Biochemist: This site on thioredoxin-dependent peroxiredoxin mixes greasy side chains with lysines, glutamates and exposed backbone. How does a binder cover the nonpolar parts without stranding the polar groups away from water?

The target is: MIYFYPRDFTPGCTTEADEFSKDYNKFKKAGIEIVGISKDDVDSHRKFCDKMKIPYILLSDIDTEVSKKFGIWGKKKFMGREFMGIIRSTFLVNEKGKIFKVYPKVKPAGHSKEVLEAYANV

The starting 65-residue minibinder is: SRRQRALLRFLVALAEVAAYGNPVFREGVAGLNPNLPSPPSDEEYRRLRRAWREALREALRELRR

In silico complex, binder last:
């Protein structure tokens, strides 16, 4: 599975990473790799993994090429300001490398179990 | 790292193929991205699929290390 999140060390991204990390053994048993993606650099990801005890891979999309090609680099609002950024999203990939499910606007809480259920019904 | 590069290359290739040939992907992101890329020519699409399959094999090798 591939998930995009806006930025390391923010509350929503922390919740999402915590739930995936707590369910990691279930993902591993099911043969599902977890890959998280943000535009943070490698040093930020290392610190985030260390603090949160994240057991899976975080990728650095610094130039936003991957985010843009996935179509989830878009307009966001924060405190009345508009800016471009990664929209929290998840793409489920099967063992043949094909996307079979898209979550285009993810709420962090409960998402890990939602993903596990989706793979169980494949 | 080699694993990170292999995974990023796979993700780029996956997105390029899916944008043209994957209705689940196209429908899933349509509400977020009104500027989905134009479909490539048939020849370009075959090239993208070949690149995607090669990148998948490399990514799977790195994940299994």
């Amino acid at each position: 599975m591939i998930y995009f999140y806006p930025r390391d060390f923010t509350p929503g991204c922390t919740t999402e990473a915590d739930e995936f990390s707590k369910d990691y053994n279930k993902f591993k048993k099911a043969g599902i790799e977890i890959v998280g993606i943000s535009k943070d650099d490698v040093d930020s990801h290392r610190k985030f993994c260390d603090k949160m005890k994240i057991p899976y891979i975080l990728l650095s999309d610094i130039d936003t090429e991957v985010s843009k090609k996935f179509g989830i680099w878009g307009k966001k609002k924060f405190m009345g300001r508009e800016f471009m950024g990664i929209i929290r999203s998840t793409f489920l990939v099967n063992e043949k490398g094909k996307i079979f499910k898209v979550y285009p606007k993810v709420k962090p809480a409960g998402h890990s179990k939602e993903v596990l259920e989706a793979y169980a019904n494949v | 790292s080699r694993r990170q590069r292999a995974l990023l290359r796979f993700l780029v290739a996956l997105a390029e193929v899916a944008a043209y040939g994957n209705p689940v992907f196209r429908e899933g992101v349509a509400g977020l991205n009104p500027n989905l890329p134009s479909p490539p020519s048939d020849e370009e699409y075959r090239r993208l699929r070949r690149a995607w399959r090669e990148a998948l094999r490399e990514a799977l090798r790195e994940l299994r290390r």

Structural biologist: Every structure and binding outcome here is computed, not measured. At the start, the binder's first helix lies along target I57, L59, K69 and F70, its second meets F91 and I99, and its third reaches the loop around G97. Each design is compared with its parent, the best so far.

Biochemist: Would L14→M with L56→D count as affinity-maturing?

Structural biologist: No, predicted affinity erodes, so the parent stays. In helix 1, M14 keeps target I99 but trades F70 for I2 and V93. In helix 3, D56 gives up leucine's contact with target G97, and binder W52 loses its hydrogen bond to that residue's backbone. A carboxylate may unsettle this packing, though either change could be responsible.

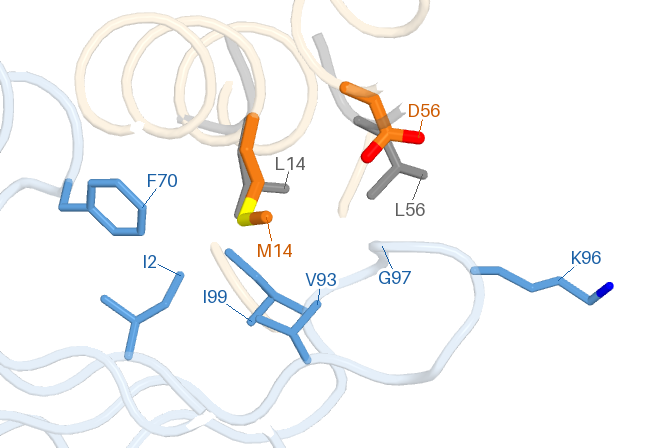
L14→M and L56→D, with old side chains gray, new ones orange, and target residues including F70, G97 and I99 blue. The close-ups each come from a single predicted structure, whose polar contacts are dashed; only those that persist from model to model count as bonds in the text.

Biochemist: True or false: L8→F, L11→S, L14→Y and F25→Q together would outperform the parent.

Structural biologist: False, they are predicted to underperform badly. The parent's leucines cover nonpolar target residues including L59, F70 and I99, while F25 in helix 2 sits against F70, F91 and I99. The variant has no reliable placement. Serine and glutamine plausibly make this face too polar, but that is inference.

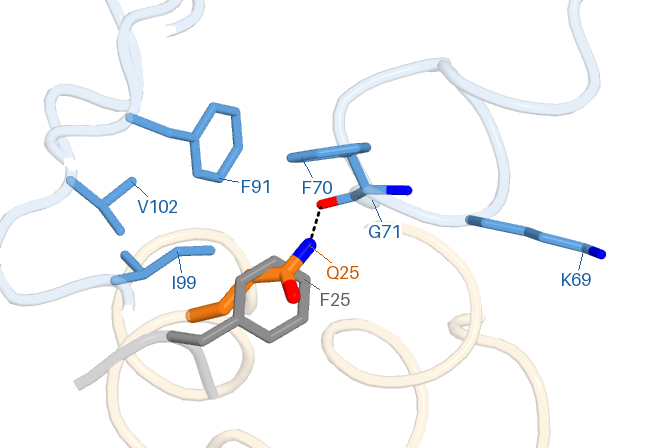
F25→Q with target F70, F91 and I99.

Biochemist: Do N22→F and V24→I compromise recognition of the target?

Structural biologist: No, predicted recognition is about the same, and the parent is kept. Loop residue 22 exchanges a hydrogen bond to the target's I99 backbone for packing against K98. I24 touches target F100 and K101, as valine does. The gains and losses may roughly cancel.

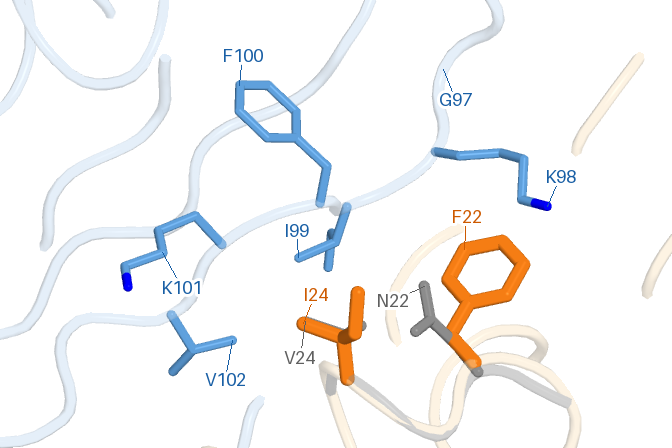
N22→F and V24→I with target K98, I99, F100 and K101.

Biochemist: Do F10→I, L14→H, A15→E and L56→V leave binding unchanged?

Structural biologist: No, predicted binding goes down sharply, and no dependable pose emerges. In the parent, L14 and A15 both meet target F70, while L56 rests on G97 and F10 grazes it. Polar histidine and charged glutamate may be costly to bury beside F70, although neither is tested alone.

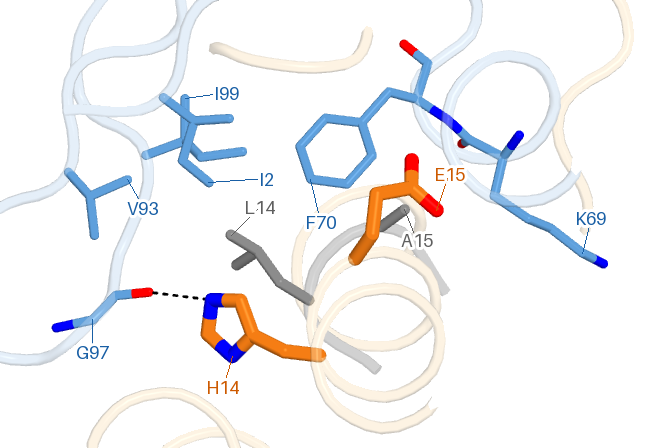
L14→H and A15→E with target K69, F70 and I99.

Biochemist: Does Q4→M with L60→R raise, lower or preserve binding?

Structural biologist: It raises predicted binding greatly, and this becomes the parent. Early in helix 1, M4 loses glutamine's hydrogen bond to the target's L58 backbone but stays against L59, a suitable neighbour for a nonpolar chain. In helix 3, L60 has no lasting contact, whereas R60 donates a hydrogen bond to the backbone of target E95. Either change, or both, could supply the gain.

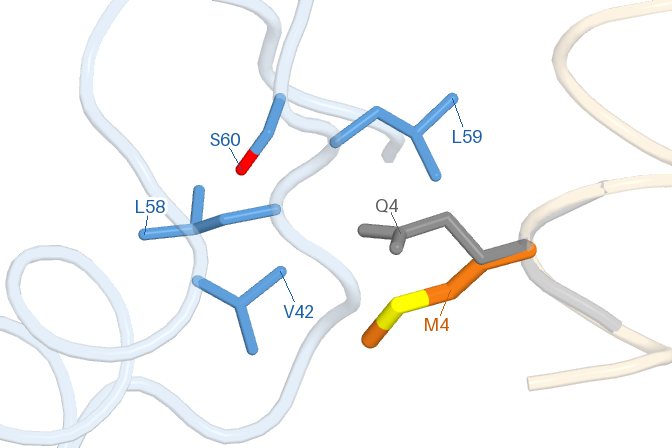
Q4→M with target L58, L59 and S60.

Biochemist: How would you characterise L11→A, V12→E, E27→R and P39→S?

Structural biologist: Favourable: modelled binding improves, and all four carry forward. E12 keeps valine's packing against target K69 and adds a salt bridge, joining binder E16 on that lysine. A11 retains target F70 but gives up I2, I37 and V66, while binder L8 picks up V66. R27 and S39 make no persistent contact. The charge pair may help, and alanine may let the helix settle differently.

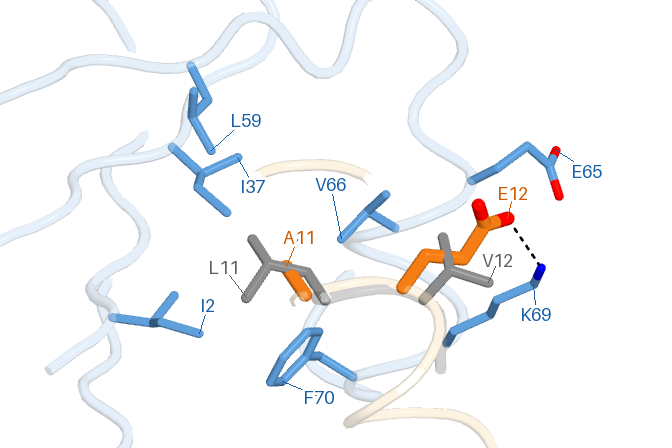
L11→A and V12→E with target I2, I37, V66, K69 and F70.

Biochemist: Would F10→K, E12→L, A15→K and N22→G mature affinity?

Structural biologist: No, expected affinity erodes severely, and the binder cannot be placed with confidence. The changes remove the carboxylate that pairs with target K69 and the amide side chain at the I99 backbone contact. Lysine at binder position 15 would also put positive charge near K69, so repulsion may contribute.

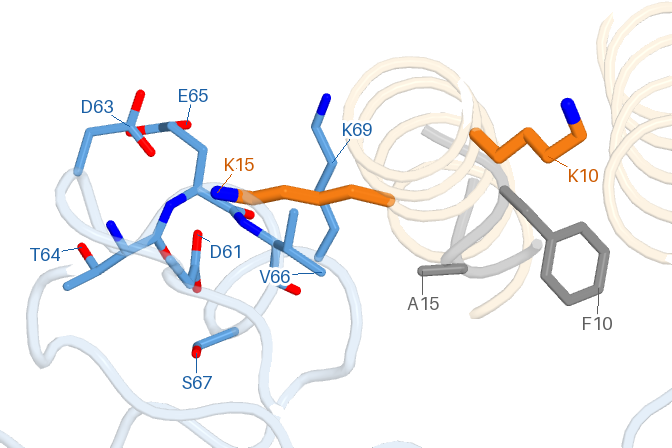
A15→K and F10→K, laid onto the parent's pose, with target E65, V66 and K69.

Biochemist: True or false: N22→M, V29→I, L32→D and L56→V would beat the parent.

Structural biologist: False, the design is predicted to fall far short. M22 lies against target K98 and I99 but lacks the backbone hydrogen bond. I29 keeps target F91, D32 loses leucine's contacts with I87 and P104, and the shorter V56 only brushes K96 and G97. These losses may add up, despite new contacts elsewhere, but none can be singled out.

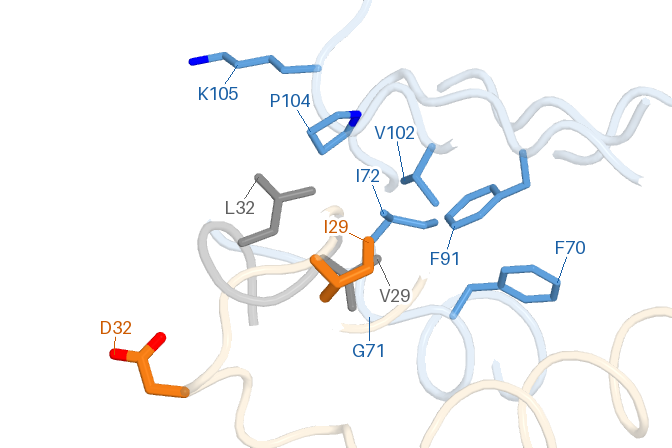
V29→I and L32→D with target F91, V102 and P104.

Biochemist: Do F10→D and V24→Q compromise recognition?

Structural biologist: Yes, predicted recognition is badly compromised, leaving no trustworthy pose. In the parent, F10 just skims target V93 and G97, and V24 rests against F100 and K101. Both changes put polar groups in place of nonpolar ones, which might weaken the interface edge or the binder's own fold.

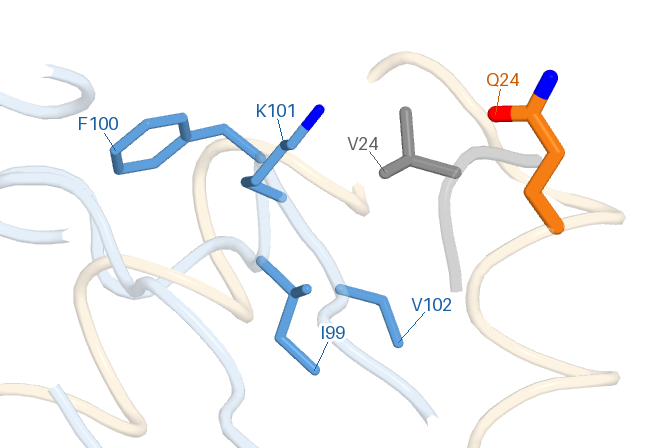
V24→Q, laid onto the parent's pose, with target F100 and K101.

Biochemist: Is binding unchanged by L14→Y, G28→I, L32→E and N33→H?

Structural biologist: No, computed binding drops steeply. The variant's position is uncertain, so only the parent offers clues. There, L14 touches target I99, G28 lies close to V102 and P104, and loop residues L32 and N33 meet P104 and G71, respectively. Larger side chains at 14 and 28 may crowd the interface.

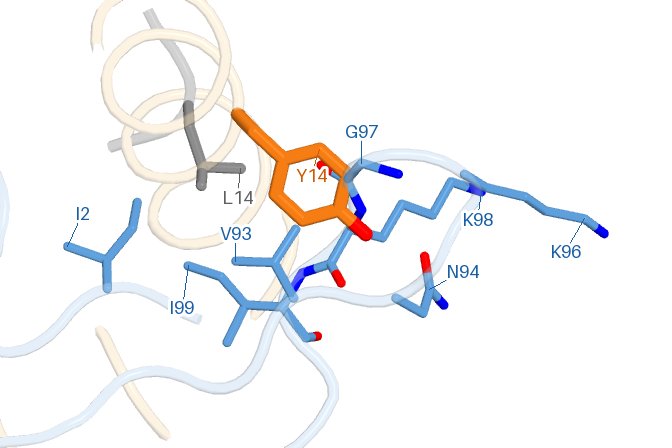
L14→Y, laid onto the parent's pose, with target I2, V93 and I99.

Biochemist: Do L14→A, A15→Y, E16→W and W52→N raise, lower or preserve binding?

Structural biologist: They lower predicted binding greatly, with no credible pose. Alanine offers target I99 less surface than leucine, while tyrosine must fit where a methyl group meets K69 and F70. The binder also gives up the E16 charge that pairs with K69 and the W52 ring that covers G97 and K98. Any of these could matter.

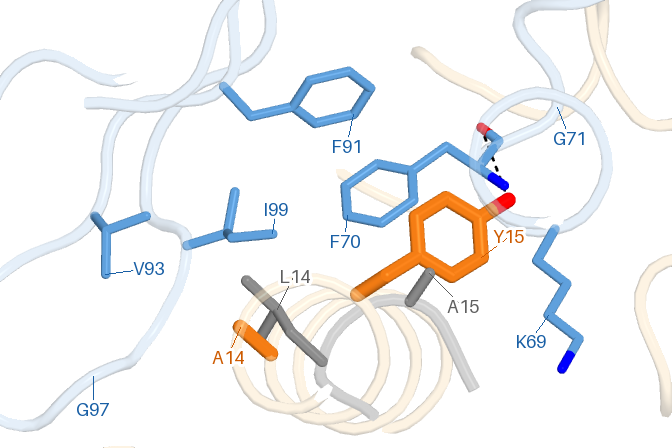
A15→Y and L14→A with target K69, F70 and I99.

Biochemist: Characterise the effect of M4→E, G28→F, A30→G and N33→Q.

Structural biologist: Strongly unfavourable: modelled binding suffers. E4 still touches target L59, but sets a charge against a nonpolar side chain. F28 presses on target V102 and P104, binder L32 loses I87 and P104, and Q33 keeps G71. G30 stays off the target, though it may loosen the loop. The added aromatic packing does not rescue the combination.

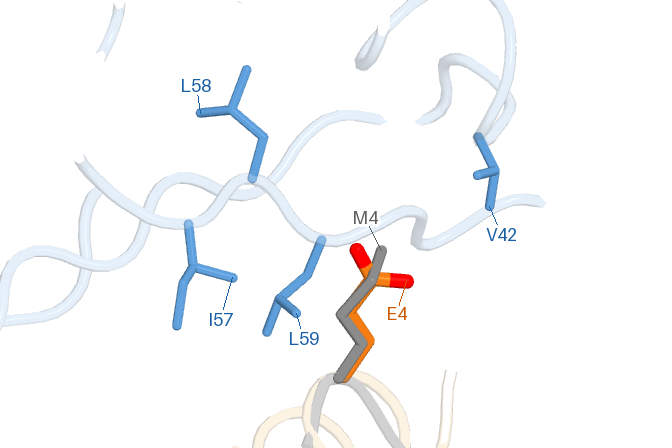
M4→E with target I57, L58 and L59.

Biochemist: Would L7→K, A11→I, E12→L and R60→Q be affinity-maturing?

Structural biologist: No, predicted affinity erodes a great deal. K7 gains a salt bridge to target E33 but leaves L59. I11 reaches target I2 and I37, L12 adds V66 but cannot pair with K69's charge, and Q60 keeps the E95 backbone bond. Binder R3, L8 and E16 all lose packing, which suggests that helix 1 sits less well overall.

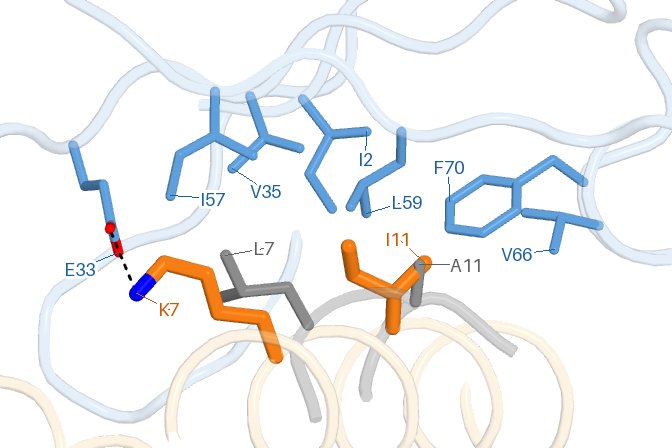
A11→I and L7→K with target I2, E33, I57, L59 and F70.

Biochemist: True or false: E12→Q with F25→M would outperform the parent.

Structural biologist: False, it is expected to underperform by a wide margin. Q12 still lies against target K69, but a neutral amide cannot form the salt bridge. M25 holds target F70 and I99 while losing F91. Both the charge and the broad aromatic ring plausibly matter, in unknown proportions.

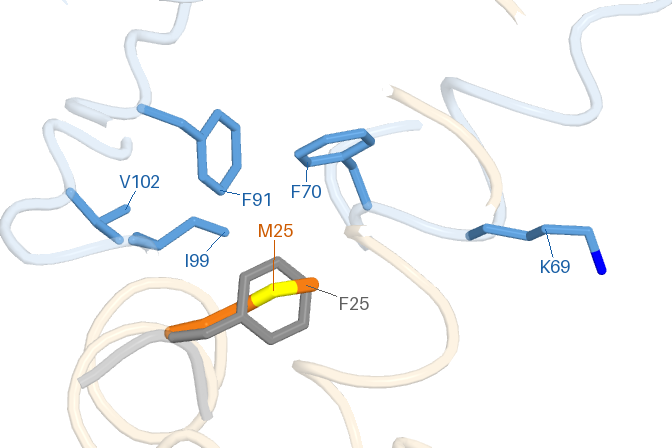
F25→M with target F70, F91 and I99.

Biochemist: Do L8→V and A11→V compromise recognition?

Structural biologist: Yes, predicted recognition is compromised. The shorter V8 keeps target L59 but loses V66, while V11 adds I37 to its F70 contact. Binder E12, though unchanged, loses its packing and salt bridge with K69. Valine branches near the backbone and suits helices less than leucine or alanine, so it may shift this segment.

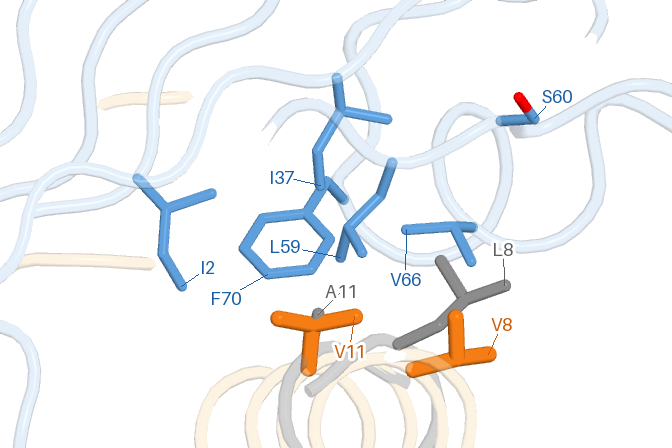
A11→V and L8→V with target I37, L59, V66 and F70.

Biochemist: Do V17→F, G21→H, L32→P and P40→V leave binding unchanged?

Structural biologist: No, predicted binding goes up, and all four are kept. None of the new residues contacts the target steadily, and P32 gives up leucine's hold on I87 and P104. However, binder N33 trades packing on target G71 for hydrogen bonds to the K68 and K69 backbone, and binder N35 gains K68. Proline may reshape the loop to allow this, but the contacts do not reveal which change is responsible.

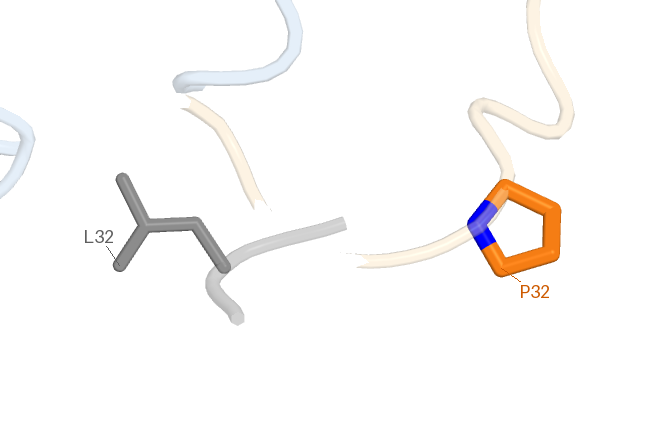
L32→P, with the old binder laid onto the new pose and no target residue near enough to draw.

Biochemist: Which design is best overall?

Structural biologist: That one, with a confidently modelled interface and far better predicted binding than the start. It carries Q4→M, L11→A, V12→E, V17→F, G21→H, E27→R, L32→P, P39→S, P40→V and L60→R.

Its sequence is: SRRMRALLRFAEALAEFAAYHNPVFRRGVAGPNPNLPSSVSDEEYRRLRRAWREALREARRELRR

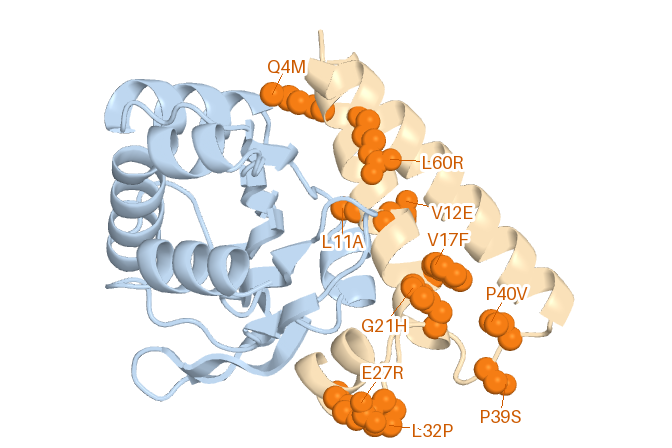
The final complex, with the target pale blue, the binder pale orange and side chains that differ from the start as orange spheres.

Biochemist: So what does this target want from a binder?

Structural biologist: The predictions favour a nonpolar face on helix 1: M4, L7 and L8 over the target's I57, L59 and V66 patch, small alanines at 11 and 15 against F70, and L14 on I99. Beside that face, binder E12 and E16 pair with target K69. In helix 2, aromatic F25 spans target F70, F91 and I99, flanked by nonpolar side chains at 24 and 29. Binder N22, N33, W52 and R60 hydrogen-bond to target backbone, although the N22 bond appears exchangeable for packing.

They disfavour designs that put charged or polar groups on the nonpolar face, add bulk at 15, or lose the E12 salt bridge, even when new contacts form elsewhere. Because the changes come in groups, each preference for a single position remains an inference.